An aspartate in a loop of the target, a type II toxin-antitoxin system HicA family toxin, is the most distinctive residue of this site. It lies beside a short nonpolar stretch of leucine, alanine and methionine, and the binder is a nanobody (VHH) modelled across both features. All structures and effects on binding described here are predicted by computation, not measured.

Target sequence: MKMPRNLNGSELVKLLEKVGYQVHHQTGSHVIIKTTQNGENTQSVPNHKPLKIGTLTSILGEVADHLAMDKKALAEQLFRKK

Starting nanobody: QVQLQESGGGLVQAGGSLRLSCAASGRTFSSYAMGWFRQAPGKEREFVATVSQSGSRVVYADFVKGRFTLSRDNAKNMVYLQMNSLKPEDTAVYYCGARGLPLDYRDESEYDYWGQGTQVTVSS

Structure prediction before any mutation:
Amino acid sequence: MKMPRNLNGSELVKLLEKVGYQVHHQTGSHVIIKTTQNGENTQSVPNHKPLKIGTLTSILGEVADHLAMDKKALAEQLFRKK
Amino acid sequence: QVQLQESGGGLVQAGGSLRLSCAASGRTFSSYAMGWFRQAPGKEREFVATVSQSGSRVVYADFVKGRFTLSRDNAKNMVYLQMNSLKPEDTAVYYCGARGLPLDYRDESEYDYWGQGTQVTVSS
């Protein structure tokens, strides 16, 4: 599935809550999110508006790896219109 | 909606091998990650292994220790669990499950669809 080109960091944080991540704390430039599902995993999401595509792709790759999912399948579930 | 049917169980002596199959029917099999769980009498289902939608990522429970190999064939809508070096403690009903949401794959409550199970009995 194609990656959105205008996704803000805050929007990605909200979407990753659907897969078990919660905000842990915020630095000046990043939101730190963590999950304990399948073990601990921590992601650092920049407060960019929008995120660079490379950054979005990297974060989704790490999340998908943690969830034992294909990145494409994760993206399809996160970015699907309802 | 996915319907799942396991097969390949049976009686085998310790040290032997079995190959379990899980046949899926319904739309969008390739959209689901798949897992195997097992349940011995009087116990809860326990995680055995999971495989991602394309088959590119596989995770095994620690007790597997390289004895089992999980794979899938999306063209045939099949999942296979090759079980080698079987031990009596592997005796259980084995279930395949499908998960669509990217949640805790070790937690049986996170799987949306289940087969009816196939019995594996390993004699000493």

Numbering runs sequentially along each chain and follows no antibody scheme. In the starting design, S52, S54 and S56 of the nanobody's CDR2 loop hydrogen-bond to the aspartate, target D70, while Q53 bonds to its backbone and R57 forms a salt bridge with target D65. In CDR3, R99 bonds to the backbone of target L67 and A68, P102 and Y105 cover nonpolar surface, and the backbone at L103 and Y105 bonds to target N38.

All mutations are in the nanobody. Each mutant is built from and compared with the reference, the best design so far, which is initially the starting design.

## Mutant 1

S52N + S54G + Y105E is predicted to be damaging. In the reference, both serines bond to target D70, and Y105 lies against target N38, L67 and A68. The mutant cannot be placed reliably, so its contacts are unknown. Glycine removes a hydroxyl and glutamate puts a charge where a ring covers nonpolar surface, but neither effect is isolated.

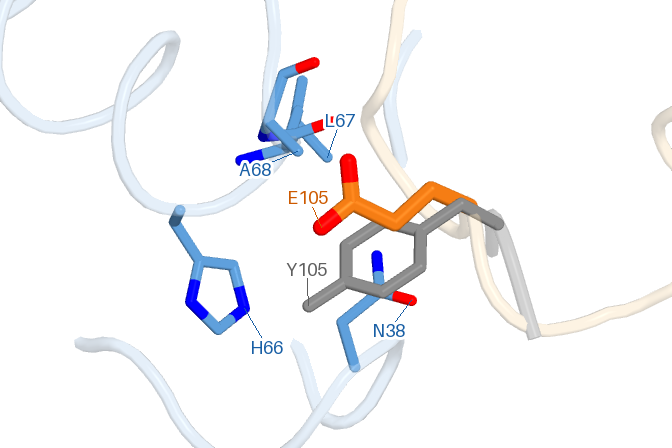
Y105E overlaid on the reference pose near target N38, H66, L67 and A68, with the old side chain gray, the new one orange and target residues blue. Only one of the repeated predictions is pictured each time, with dashes for its possible hydrogen bonds; the discussion ignores those that don't recur across predictions.

## Mutant 2

P102W + D104L is a poorer predicted binder. P102 nestles among target V19, L67, M69 and L74, whereas D104 only grazes target Q37 and N38. No dependable model of the new complex emerges. Tryptophan may be too large for the space that proline occupies, although the leucine could also contribute.

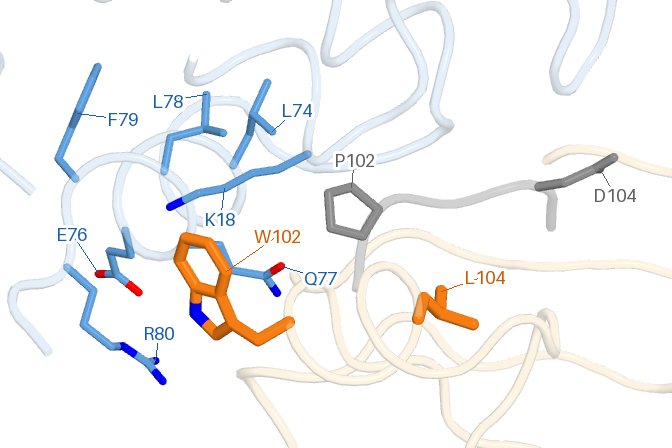
P102W + D104L overlaid on the reference pose, with target K18, L74, Q77 and R80 among the residues drawn.

## Mutant 3

With S56H + V59E + L103N, predicted affinity decreases. In the reference, S56 bonds to target D70, V59 brushes target A68, and L103 bonds through its backbone to target N38. The mutant's position is uncertain. Replacing a small hydroxyl donor at the aspartate is one plausible cost, and adding an acid near an already acidic surface is another.

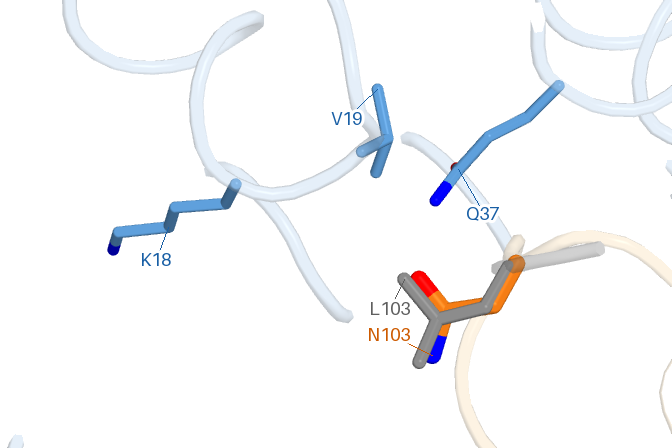
L103N overlaid on the reference pose near target K18, V19 and Q37.

## Mutant 4

S56P + D104M is predicted to be damaging. Position 104 has little contact to lose, but S56 bonds to target D70. Proline has neither a hydroxyl nor a backbone NH to donate, and it restricts the loop's shape. That makes it the likelier cause, though no reliable pose is available to support this.

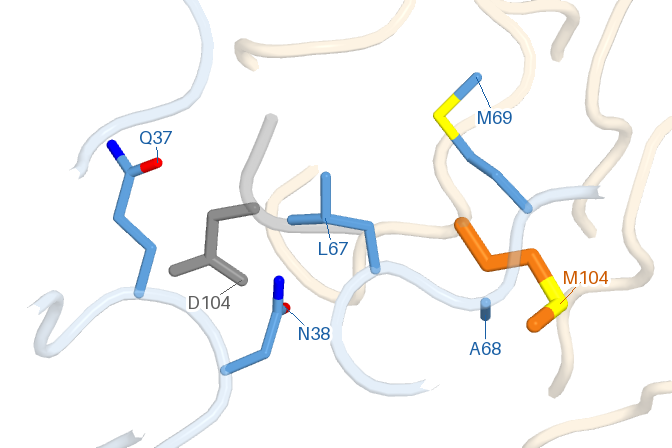
D104M overlaid on the reference pose near target Q37, N38, L67, A68 and M69.

## Mutant 5

S52H alone gives a poorer predicted binder. Serine both rests against target M69 and bonds to target D70, and with histidine the nanobody has no well-defined placement. Histidine can also donate hydrogen bonds, so the problem is probably one of size and geometry.

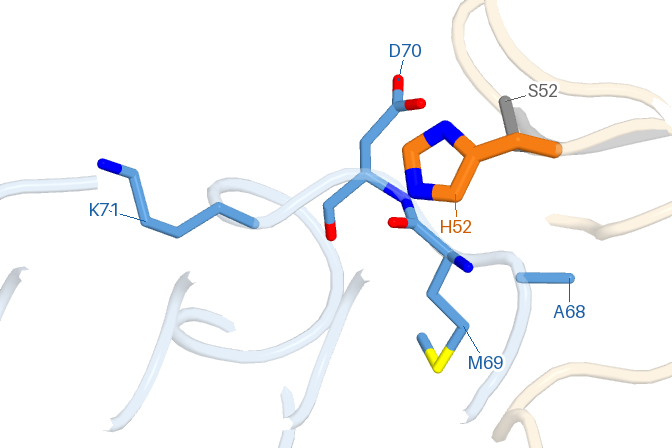
S52H overlaid on the reference pose near target A68, M69, D70 and K71.

## Mutant 6

L103G + D104N is predicted to be advantageous and becomes the reference. G103 keeps the backbone hydrogen bond to target N38, which needs no side chain, and N104 now packs against target Q37, where the aspartate made only glancing contact. A more flexible backbone and a neutral amide may let the loop settle closer, but their contributions cannot be separated. The gain comes even though R57 loses its packing and salt bridge with target D65.

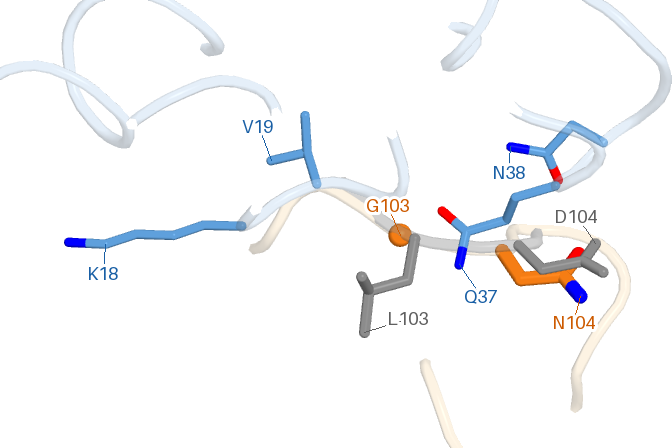
L103G + D104N with target K18, V19, Q37 and N38.

## Mutant 7

Predicted affinity decreases sharply with V59I + Y105I. V59 is at the fringe of the interface, while Y105 spans target N38, L67 and A68. The new contacts cannot be assigned with confidence. Y105I is the stronger suspect, since a short, branched side chain is unlikely to cover the same surface as a flat ring.

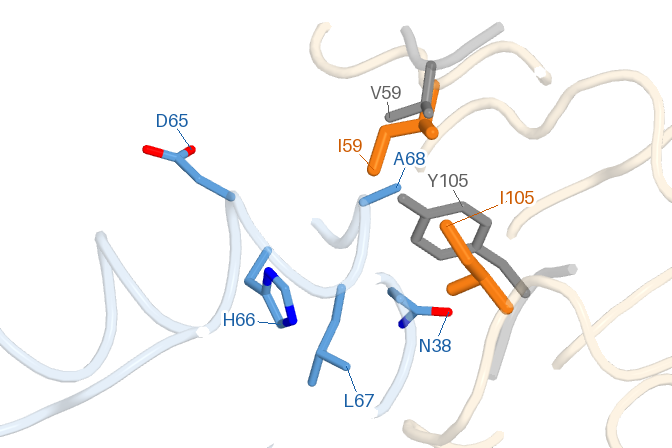
V59I + Y105I with target N38, D65, H66, L67 and A68.

## Mutant 8

Q53N + Y105R is a far poorer predicted binder. Q53 reaches the backbone of target D70 and touches target A73, and asparagine, shorter by a methylene, may not reach as far. Arginine at 105 would bring a flexible, charged group to target L67 and A68. Either could explain the result, as the mutant has no trustworthy pose.

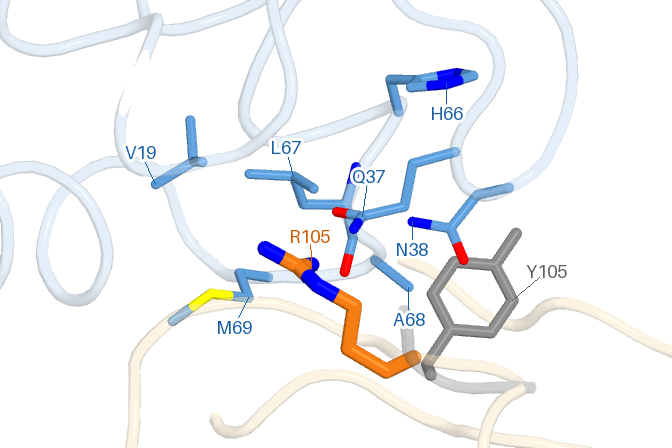
Y105R overlaid on the reference pose, with target N38, L67, A68 and their neighbours.

## Mutant 9

Q53Y + S54N is predicted to be severely damaging. Both original residues engage target D70, with S54 using its backbone as well as its hydroxyl. The mutant's binding mode is unresolved, but enlarging adjacent side chains could distort the turn that surrounds the aspartate.

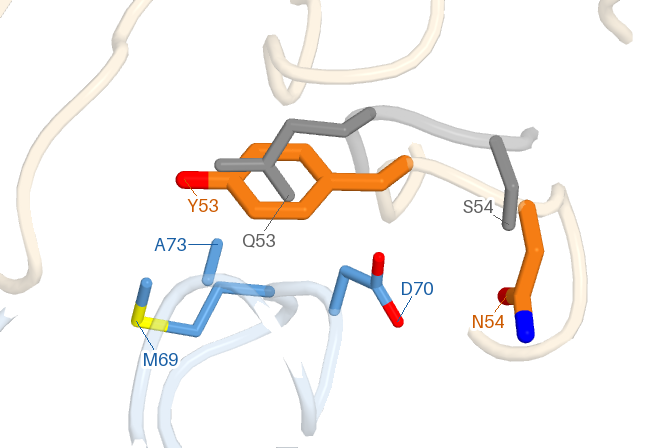
Q53Y + S54N with target M69, D70 and A73.

## Mutant 10

R99M + G103E causes a large decrease in predicted affinity. Methionine cannot reproduce the hydrogen bonds from R99 to the backbone of target L67 and A68. Glutamate at 103 takes away glycine's flexibility and would place a charge near target V19. Without a credible model of the complex, the cost cannot be assigned to either mutation.

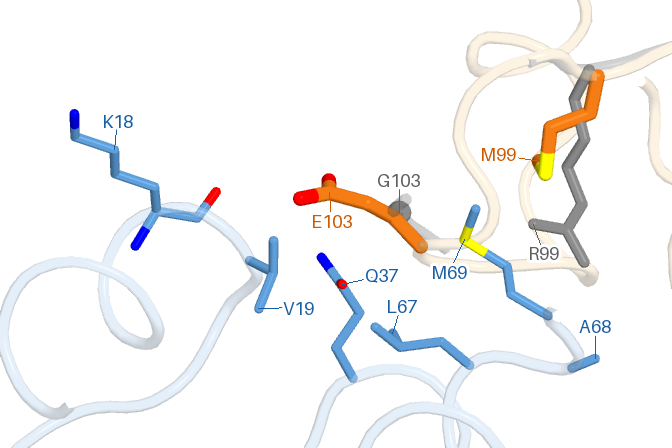
R99M + G103E overlaid on the reference pose near target K18, V19, Q37, L67, A68 and M69.

## Mutant 11

R99W + N104D is a much poorer predicted binder. It removes the arginine that bonds to the target backbone and returns a negative charge to the position packed against target Q37. The nanobody is no longer placed convincingly, and this pair alone does not show which change is responsible.

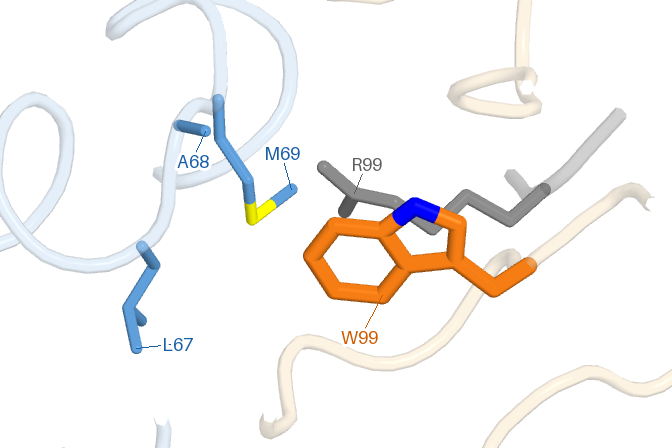
R99W with target L67, A68 and M69.

## Mutant 12

With V59I + G103L, predicted affinity decreases. I59, like valine, hardly meets target A68. The restored L103 keeps the backbone bond to target N38 and adds packing against target V19, but L101 loses its contact with target Q77. This suggests that glycine's effect on loop shape is worth more than the extra nonpolar contact, although V59I is not excluded.

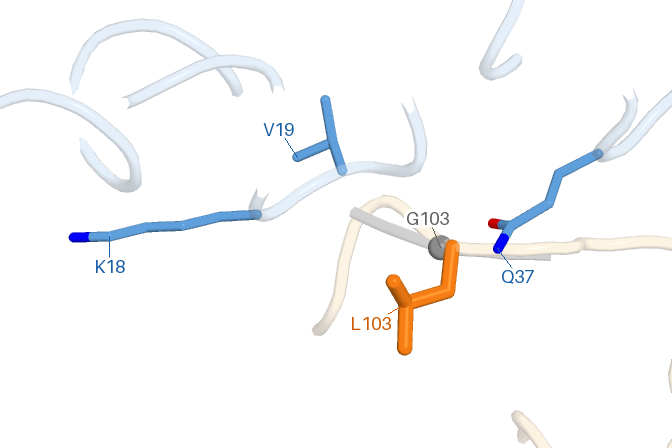
G103L with target K18, V19 and Q37.

## Mutant 13

P102A is a better predicted binder and is carried forward. In the outgoing reference, proline touches target V19, M69, L74 and Q77. Alanine packs against target L67 and M69 and gains a backbone hydrogen bond to target Q77. Replacing proline frees a backbone NH while keeping the side chain small and nonpolar, which plausibly explains the gain. Elsewhere, Q53 shifts its packing from target A73 to M69.

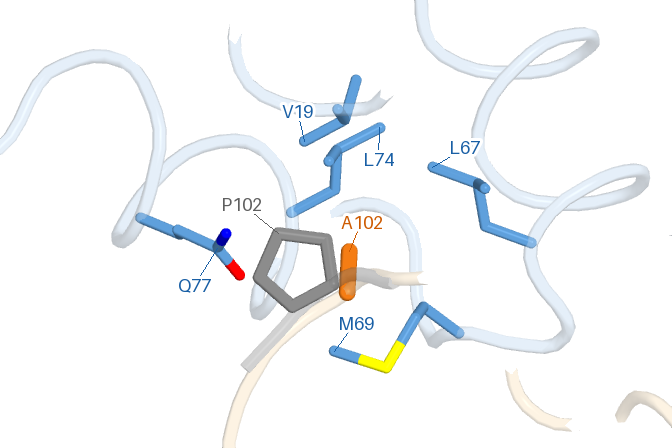
P102A with target V19, L67, M69, L74 and Q77.

## Mutant 14

Predicted affinity increases with R99W + G100K + E110N, and all three mutations enter the reference. W99 exchanges arginine's hydrogen bonds for packing against target A68 and M69, a surface suited to an aromatic ring. K100 only skims target M69 and Q77, and position 110 has no persistent contact before or after. Q53 returns from target M69 to A73, and A102 trades target L67 for V19.

The tryptophan offers the most visible explanation, but it is not tested alone. Since R99W also occurs in mutant 11, its value may depend on its neighbours, or N104D may account for that earlier loss.

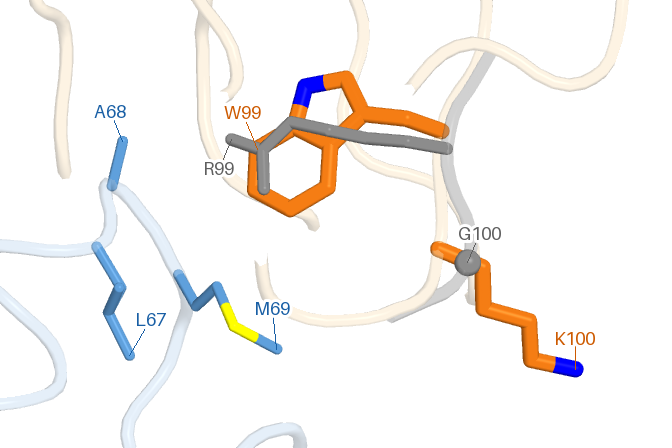
R99W + G100K with target L67, A68 and M69.

## Mutant 15

S31D is predicted to be tolerated, with essentially no change, and is not carried forward. Neither serine nor aspartate at this CDR1 position makes lasting contact with the target, which fits the neutral result.

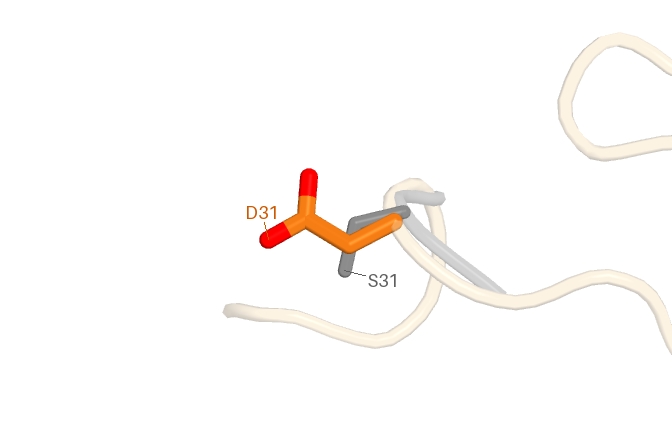
S31D, with no target residue close enough to be drawn.

## Mutant 16

Y105I is predicted to be strongly damaging. The tyrosine packs against target N38, L67 and A68, and its replacement leaves no reliable pose. Isoleucine could in principle keep the backbone bond to target N38, so the loss probably reflects the shape and reach of the ring. Hydrophobicity alone appears insufficient, which supports the reading of mutant 7.

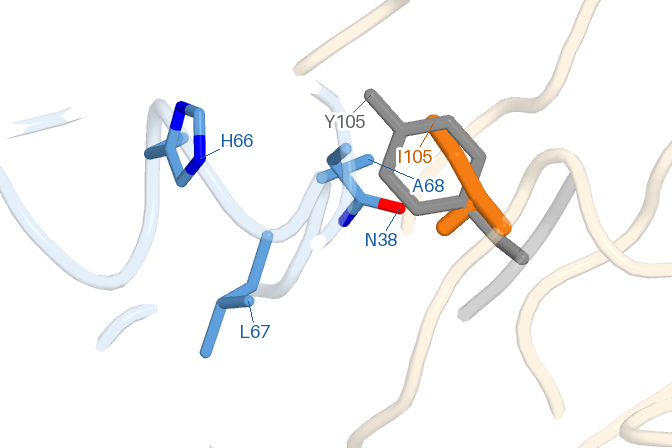
Y105I with target N38, H66, L67 and A68.

## Mutant 17

A33K + S54N + L101F is a far poorer predicted binder. A33 has no stable target contact, S54 bonds to target D70, and L101 rests against target Q77. Each mutation adds bulk, and the resulting contacts are uncertain. S54N is shared with mutant 9, which points to the serine's importance without isolating it.

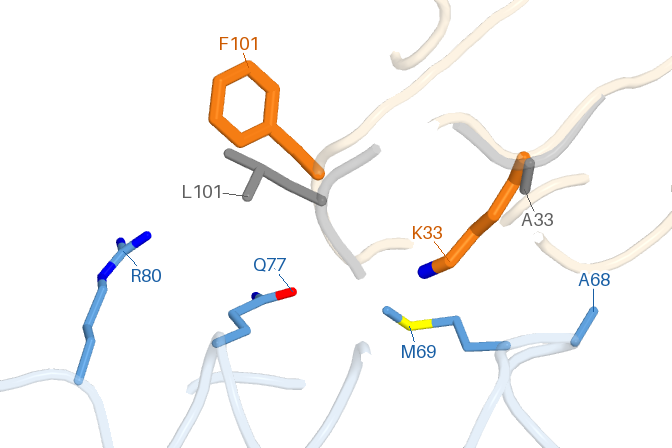
A33K + L101F overlaid on the reference pose near target A68, M69, Q77 and R80.

## Mutant 18

With S54Y + S56R, predicted affinity decreases steeply. Both serines bond to target D70, and the mutant has no clearly defined arrangement on the target. Although arginine complements aspartate in charge, these long side chains probably cannot donate from the close positions that the serines occupy.

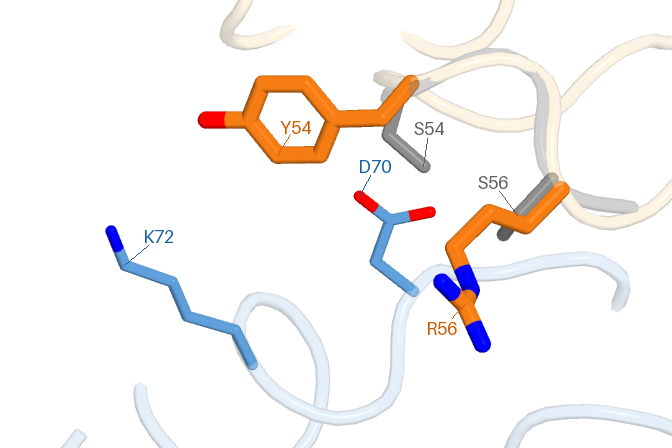
S54Y + S56R overlaid on the reference pose near target D70 and K72.

## Final design

The best design is mutant 14, a far better predicted binder than the starting nanobody, with a confidently modelled interface. It carries R99W + G100K + P102A + L103G + D104N + E110N. The salt bridge from R57 to target D65, lost in mutant 6, is present again.

Final sequence: QVQLQESGGGLVQAGGSLRLSCAASGRTFSSYAMGWFRQAPGKEREFVATVSQSGSRVVYADFVKGRFTLSRDNAKNMVYLQMNSLKPEDTAVYYCGAWKLAGNYRDESNYDYWGQGTQVTVSS

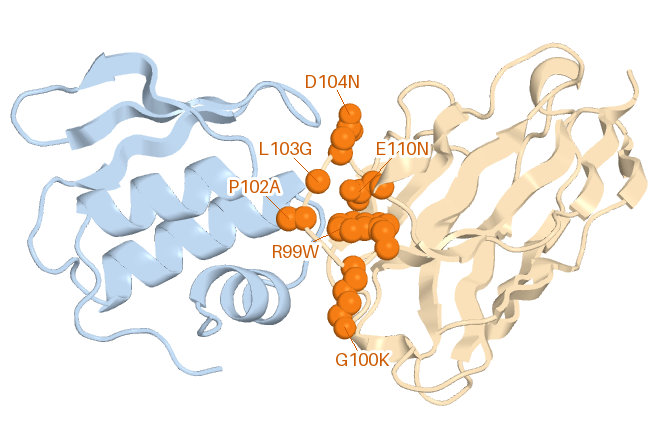
The whole final complex, with the target pale blue, the binder pale orange and the side chains that differ from the start as orange spheres.

## What the target favors

Around target D70, the predictions favor small hydrogen-bond donors: serine at nanobody positions 52, 54 and 56, with Q53 reaching the target backbone. Every mutant that alters this group is a poorer predicted binder, although only S52H is tested alone. R57 can pair with target D65, but a design can improve without that pairing.

Over target V19, L67, A68 and M69, they favor nonpolar side chains of suitable shape: tyrosine at 105, a small residue at 102 whose backbone can bond to target Q77, and, in the final loop context, tryptophan at 99. L101 also packs against target Q77. Beside target Q37 and N38, the preferred pair is a flexible glycine at 103 and a neutral asparagine at 104.

The predictions argue most directly against histidine at 52 and isoleucine at 105, and they prefer alanine to proline at 102. Combined mutations also suggest avoiding bulk or proline among the CDR2 serines, a large ring at 102, and charged side chains at 103 to 105.